# Side-chain replacements in a nanobody against toxin CcdB

The target is toxin CcdB: MAQFDIYANPDKAQRTAFPWCVDMQSDLLGVLPTRLVMPLTTQKYLPPKAPRRLCPPVHWEGETFFALPQMTSPFRVKDLGTAKGNVRIASNDLVAALDAVISGV

The starting nanobody, numbered sequentially rather than by an antibody scheme: EVQLVESGGGLVQPGGSLRLSCAASGFDFDLYLMSWVRQAPGKGLEWVATIFFTSEFTDYVDSVKGRFTISRDNAKKSLYLQMNSLRAEDTAVYYCAKRLLNPKILGSRGQGTLVTVSS

Modelled complex:
């Protein structure tokens, strides 16, 4: 597992609205039993007034999804399953989105 | 500061109806999923319903489907629960809650409003 690894949402009931989740946790914290996980949503489920910096687009497997940093929460490593890839190419936007939640800008 | 204030609870007979309200302040209400959860006397918390960023997408625990309707008014920063065909087992303190992705983690919630369904 690595920072910016992307997973299918481990909660099957949520997968229609939140099909993918991204591990935002630093690799330096890889010994912890939990990861900080950010959901990706589709255009259909995106909040109508979401600011671009807060909910940036993330391209994955030929589709565009949108980050929801405000819904980021910890998950146990054993609950995440197998990573389906890595979205480090979007890392700057994803980190900035999480920073917007923390700083309020 | 984040505030959630529930209201509208009370004593009602089986088969009756109540409408709960939750006034939210101190956060960007329309950017969060919201839920109602309840706690029956001597029991743990039970999830009741969740509503997405608009009223278009909702989900309910099986025991309340067809009887309860969750809704929200983003302009008024308010969450609602319309409860019809109430049963004794619906007796609980009802809380509104701001949700995060992990369903096992309850975010901020209010002090709750008591619903008693009794003959």
């Amino acid at each position: 597992m690595a920072q910016f690894d992307i997973y299918a949402n481990p909660d099957k009931a949520q997968r229609t609205a939140f099909p993918w989740c991204v591990d935002m946790q630093s690799d330096l914290l890889g010994v912890l039993p939990t990861r900080l996980v950010m959901p990706l949503t589709t255009q259909k489920y995106l909040p109508p007034k979401a600011p671009r910096r807060l909910c940036p687009p993330v391209h994955w497997e030929g589709e565009t999804f949108f980050a929801l940093p405000q819904m980021t929460s910890p998950f146990r490593v054993k609950d995440l399953g197998t990573a389906k890839g890595n979205v480090r190419i979007a890392s700057n936007d994803l980190v900035a989105a999480l920073d917007a939640v923390i700083s309020g800008v | 500061e984040v505030q959630l204030v529930e209201s509208g609870g009370g004593l009602v007979q089986p088969g009756g109806s109540l409408r709960l309200s939750c006034a939210a302040s101190g956060f960007d209400f329309d950017l969060y999923l919201m839920s109602w959860v309840r706690q029956a006397p001597g029991k743990g918390l039970e999830w009741v319903a969740t509503i997405f960023f608009t009223s278009e997408f909702t989900d309910y625990v099986d025991s309340v489907k067809g009887r309860f309707t969750i809704s929200r008014d983003n302009a008024k920063k308010s969450l609602y629960l319309q409860m019809n065909s109430l049963r004794a087992e619906d007796t609980a303190v009802y809380y509104c809650a701001k949700r995060l992705l992990n369903p096992k983690i309850l975010g901020s919630r209010g002090q709750g409003t008591l619903v008693t369904v009794s003959s």

All structures and effects described here come from computation, not from experiment.

## Phenylalanine 52 to methionine

Q: Binder Phe52, in CDR2, rests against target Ala17, Phe18 and Tyr45. What is the expected outcome of changing it to methionine?

A: Probably unchanged binding, so the starting design remains the current lead. Methionine reaches the same three residues, suggesting that a flexible hydrophobic chain can stand in for the ring.

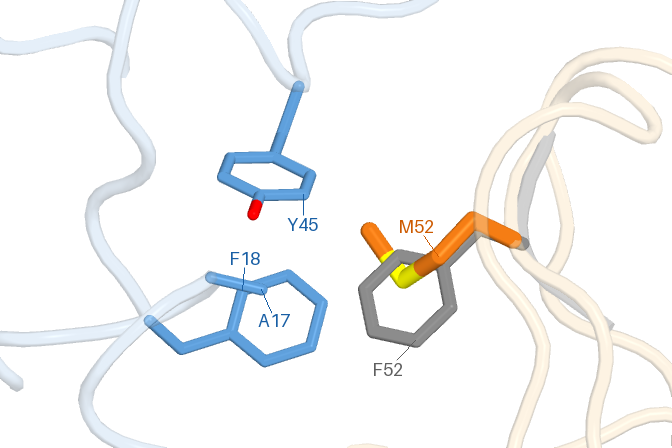
Phenylalanine 52 to methionine, with the old side chain gray, the new one orange, and target Ala17, Phe18 and Tyr45 blue. In every panel, a dashed line is a polar contact in that particular model; a bond that most other predictions lack is treated as absent in the text.

## Leucine 31 to isoleucine

Q: Binder Leu31, in CDR1, touches target Pro47, and its backbone hydrogen-bonds to target Gln70. Is an isoleucine variant worth pursuing?

A: No, it is predicted to bind worse. The hydrogen bond survives, but the Pro47 contact goes, and binder Phe53 loses target Met71. Branching nearer the backbone may spoil the fit.

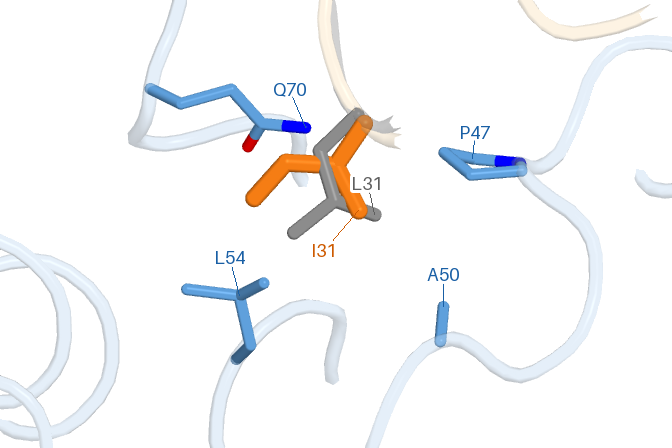
Leucine 31 to isoleucine, with target Pro47 and Gln70.

## Asparagine 102 to glycine

Q: Binder Asn102, in CDR3, touches target Phe75 and hydrogen-bonds to target Ser73 and the Pro74 backbone. How does a glycine variant rate against the current lead?

A: It probably underperforms by a wide margin. No reliable bound arrangement emerges, perhaps because glycine removes the side-chain bond to Pro74 and loosens the loop.

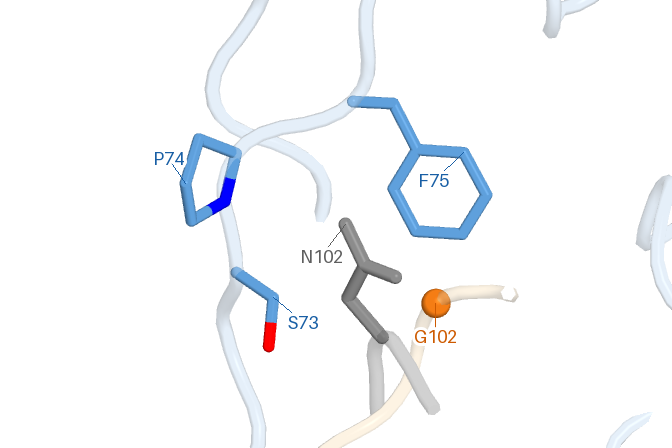
Asparagine 102 to glycine, with target Ser73, Pro74 and Phe75.

## Phenylalanine 53 to arginine

Q: Binder Phe53, in CDR2, nestles among target Tyr45, Pro47, Leu68 and Met71. Following replacement with arginine, how does binding compare?

A: It is predicted to be far worse, and the complex cannot be modelled with confidence. This hydrophobic patch probably tolerates a charge poorly.

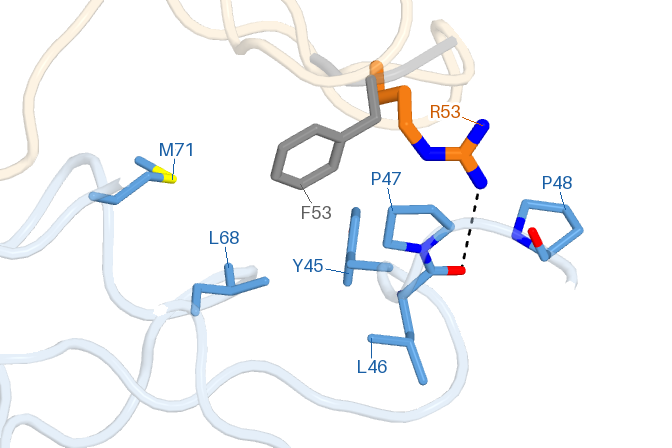
Phenylalanine 53 to arginine, with target Tyr45, Pro47, Leu68 and Met71.

## Asparagine 102 to tryptophan

Q: Binder Asn102 lies along target Ser73, Pro74 and Phe75. Is tryptophan here affinity-enhancing, affinity-reducing or neutral?

A: Strongly affinity-reducing, by prediction. The binder has no dependable placement. The bulky ring probably cannot fit or reproduce asparagine's hydrogen bonding.

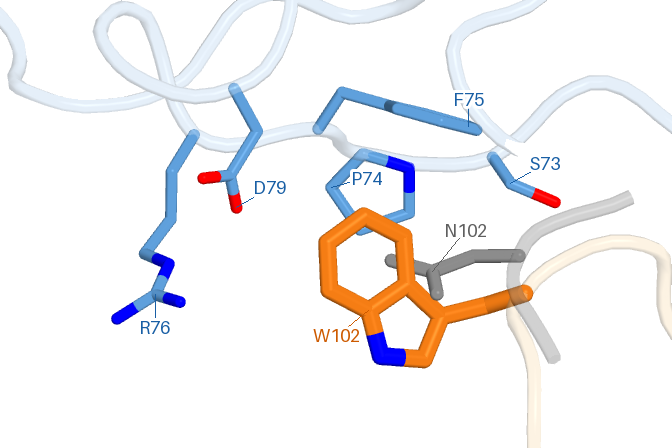
Asparagine 102 to tryptophan, with target Ser73, Pro74 and Phe75.

## Phenylalanine 52 to tyrosine

Q: What is expected when binder Phe52, against target Ala17, Phe18 and Tyr45, becomes tyrosine?

A: Probably improved binding, and this variant becomes the current lead. Tyr52 keeps Ala17 and Phe18 but not Tyr45, while binder Phe53 gains target Phe18. The added hydroxyl may shift how the neighboring rings settle.

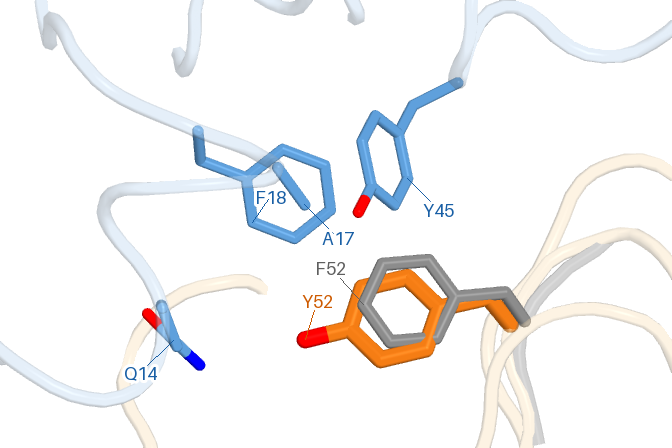
Phenylalanine 52 to tyrosine, with target Gln14, Ala17, Phe18 and Tyr45.

## Proline 103 to tyrosine

Q: Binder Pro103, in CDR3, leans on target Asp11. Is tyrosine worth pursuing here?

A: No, modelled binding is weaker. Tyrosine still touches Asp11, but binder Leu100 loses a contact with target Met71. Proline's rigidity may help shape the loop.

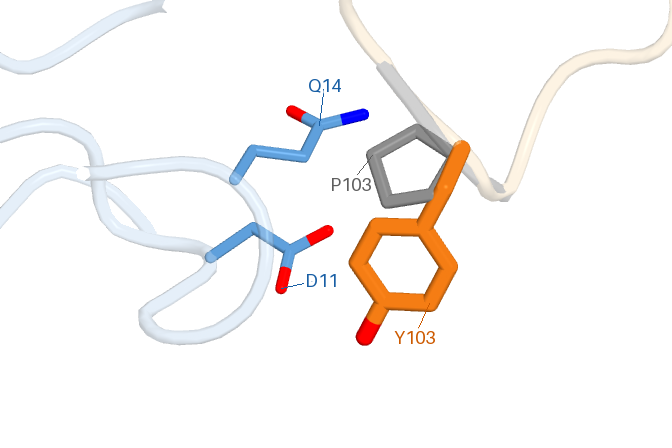
Proline 103 to tyrosine, with target Asp11 and Gln14.

## Aspartate 30 to glycine

Q: Binder Asp30, in CDR1, only grazes target Pro47 and Lys49. How does a glycine variant measure up?

A: It probably matches the current lead and is not adopted. Glycine just brushes Pro47, and the acidic side chain seems to contribute little.

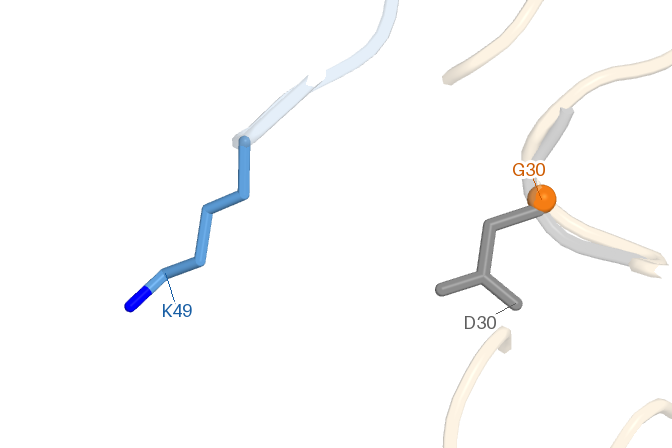
Aspartate 30 to glycine, with target Lys49.

## Asparagine 102 to glutamine

Q: Binder Asn102 bonds to target Ser73 and Pro74 and touches Phe75. With glutamine, one carbon longer, how does binding compare?

A: It is computed to be far worse. The backbone bond to Ser73 and the Phe75 contact persist, but the Pro74 bond disappears. Binder Leu100 loses target Met71 and Ser73, although binder Leu101 gains a backbone bond to Ser73. The longer amide probably overshoots its partner.

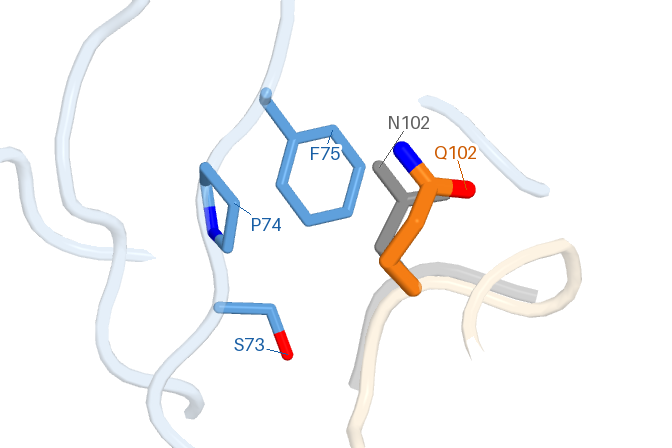
Asparagine 102 to glutamine, with target Ser73, Pro74 and Phe75.

## Leucine 101 to phenylalanine

Q: Binder Leu101, in CDR3, contacts target Phe18, Pro39 and Phe75, while its backbone hydrogen-bonds to target Gln14 and Met71. Does phenylalanine raise, lower or preserve affinity?

A: It raises predicted affinity and joins Tyr52 in the current lead. The Gln14 bond goes, but the other contacts stay, and the ring adds packing against target Asn9, Cys21, Val37 and Met71. It appears to fill a largely hydrophobic pocket more completely.

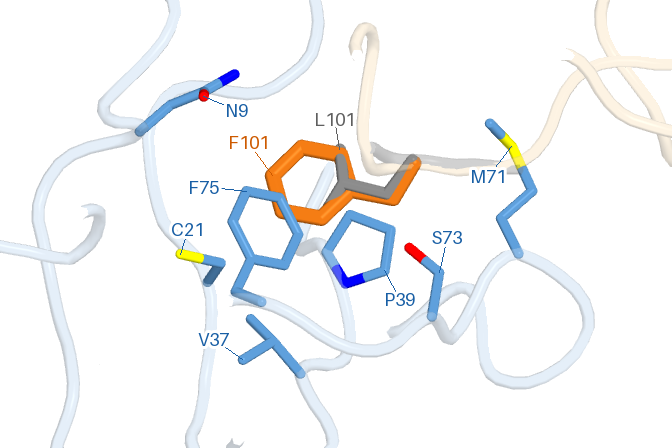
Leucine 101 to phenylalanine, with target Asn9, Cys21, Val37, Pro39, Met71 and Phe75.

## Phenylalanine 53 to arginine, alongside Tyr52 and Phe101

Q: Binder Phe53 now meets target Phe18, Pro47, Leu68 and Met71. What is expected of arginine in this setting?

A: Probably greatly diminished binding. Again no trustworthy complex emerges, consistent with a patch that still needs a nonpolar partner.

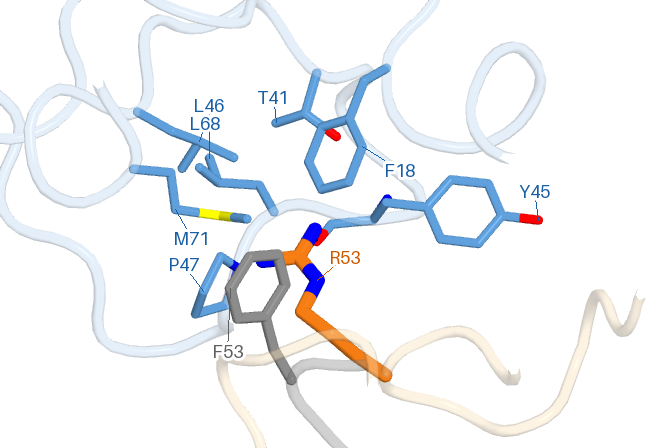
Phenylalanine 53 to arginine, with target Phe18, Pro47, Leu68 and Met71.

## Tyrosine 32 to tryptophan

Q: Binder Tyr32, in CDR1, lies against target Gln70. Is a tryptophan variant worth taking further?

A: No, predicted binding is much worse. Tryptophan scarcely meets Gln70, binder Leu31 loses its packing there, and binder Phe53 loses target Phe18 and Met71. A new hydrogen bond from binder Arg99 to target Gln14 does not compensate. The larger ring may displace its neighbors.

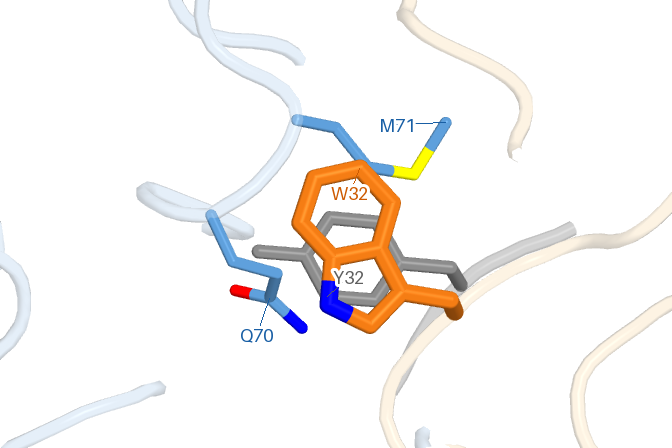
Tyrosine 32 to tryptophan, with target Gln70 and Met71.

## Tyrosine 52 to phenylalanine

Q: In the current lead, binder Tyr52 touches target Ala17, Phe18 and Tyr45. How does restoring phenylalanine fare?

A: It probably underperforms, so tyrosine stays. Phenylalanine touches the same residues. The hydroxyl again seems useful, though the contacts do not explain why.

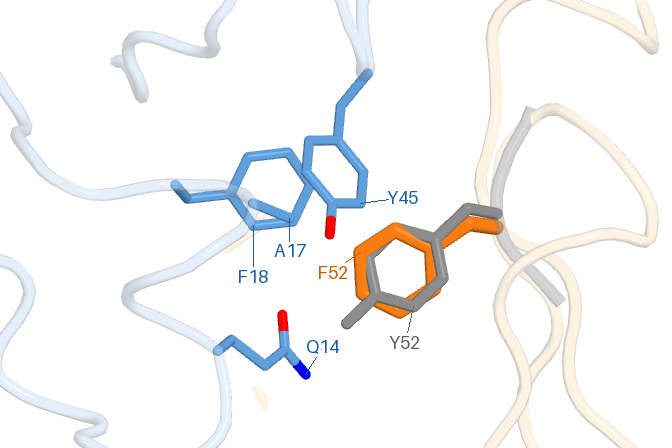
Tyrosine 52 to phenylalanine, with target Gln14, Ala17, Phe18 and Tyr45.

## Tyrosine 32 to phenylalanine

Q: After binder Tyr32, which rests on target Gln70, becomes phenylalanine, how does binding compare?

A: It is predicted to be comparable, and the current lead stands. The Gln70 contact remains, suggesting that the ring matters more than its hydroxyl here.

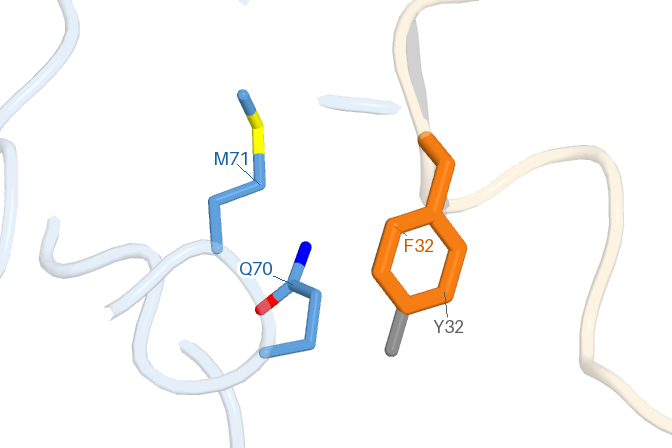
Tyrosine 32 to phenylalanine, with target Gln70 and Met71.

## Leucine 31 to asparagine

Q: Binder Leu31 now touches target Pro47 and Gln70, with a backbone bond to the latter. How should asparagine here be categorised?

A: As probably affinity-reducing. Those contacts persist, but binder Leu100 loses target Met71. A polar amide may suit Pro47 less well, although the local contacts give no clear cause.

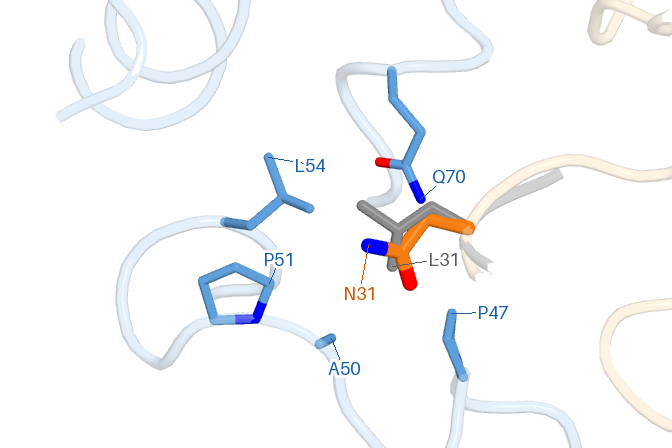
Leucine 31 to asparagine, with target Pro47 and Gln70.

## Lysine 104 to phenylalanine

Q: Binder Lys104, in CDR3, forms a salt bridge with target Asp79. What outcome is expected with phenylalanine?

A: Probably diminished binding. The uncharged ring finds no lasting target contact, so the lost charge pair is the likely cost.

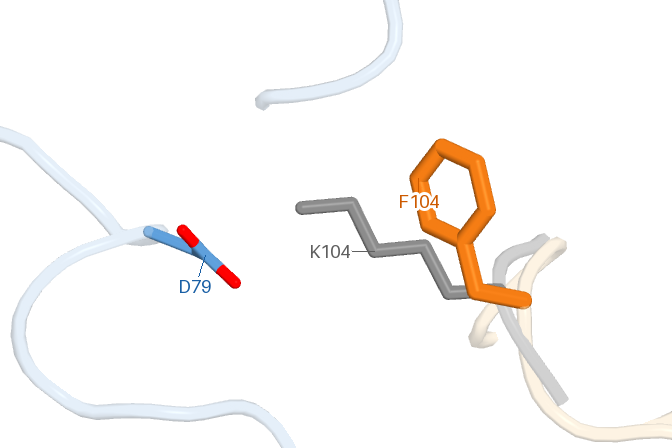
Lysine 104 to phenylalanine, with target Asp79.

## Aspartate 30 to serine

Q: Binder Asp30 makes only glancing contact with target Pro47. Is serine worth pursuing?

A: Not for binding, which is predicted to be unchanged, so aspartate stays. Serine's contact is equally faint, as suits a peripheral position.

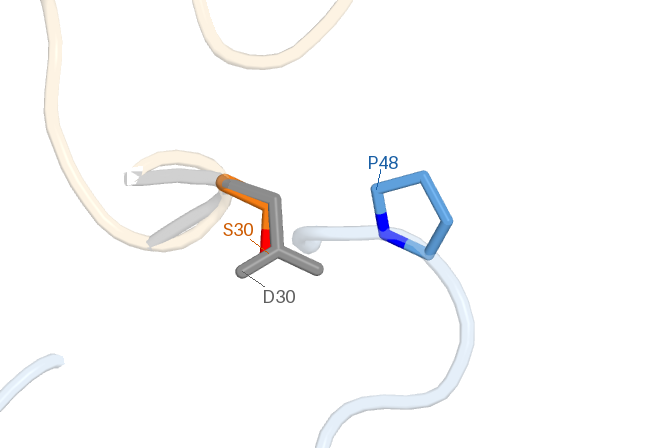
Aspartate 30 to serine, with target Pro48.

## Tyrosine 52 to asparagine

Q: Binder Tyr52 sits against target Ala17, Phe18 and Tyr45. How does an asparagine variant rate against the current lead?

A: It probably falls far short. Asparagine merely skims Tyr45, binder Phe57 loses target Lys44 and Tyr45, and binder Leu100 loses target Met71. A short polar side chain seems unable to support the surrounding packing.

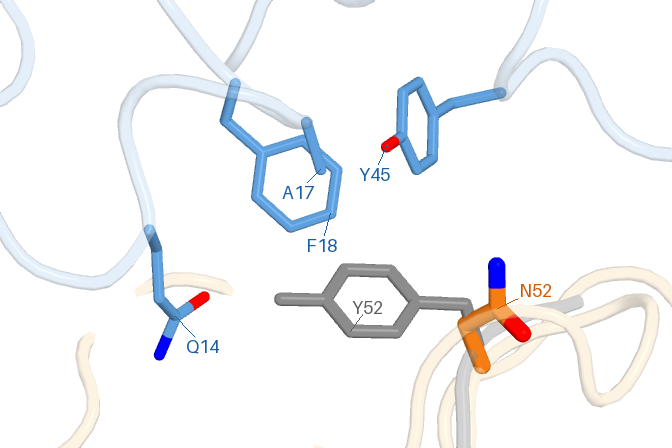
Tyrosine 52 to asparagine, with target Ala17, Phe18 and Tyr45.

## The final design and what CcdB wants

The best design carries phenylalanine 52 to tyrosine and leucine 101 to phenylalanine. It is predicted to bind far better than the start, with moderate confidence in the modelled interface.

Its sequence: EVQLVESGGGLVQPGGSLRLSCAASGFDFDLYLMSWVRQAPGKGLEWVATIYFTSEFTDYVDSVKGRFTISRDNAKKSLYLQMNSLRAEDTAVYYCAKRLFNPKILGSRGQGTLVTVSS

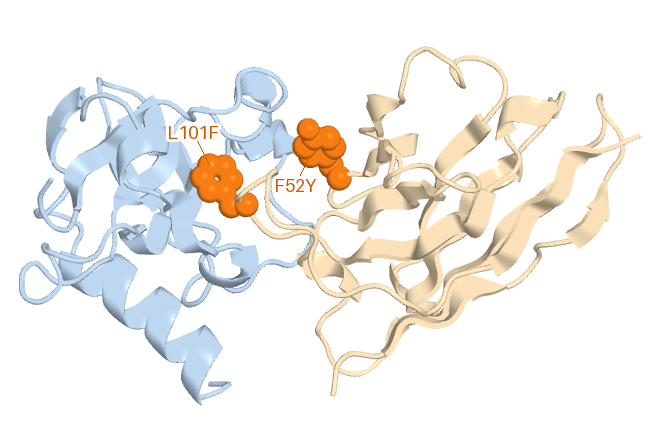
The final complex, with the target pale blue, the binder pale orange, and binder Tyr52 and Phe101 as orange spheres.

The predictions favor an aromatic core around target Phe18 and Met71. On the binder, that means phenylalanine at 101 to reach target Cys21 and Val37, phenylalanine at 53 for the hydrophobic patch, and tyrosine at 52 in preference to phenylalanine or methionine.

Around that core, they favor binder Asn102 for its bond to the target backbone, a positive charge at 104 opposite target Asp79, proline at 103, leucine at 31, and tyrosine or phenylalanine at 32. Binder position 30 accepts glycine or serine without apparent gain.

They argue most strongly against arginine at binder position 53, asparagine at 52, tryptophan at 32, and shrinking or enlarging Asn102, even by a single carbon.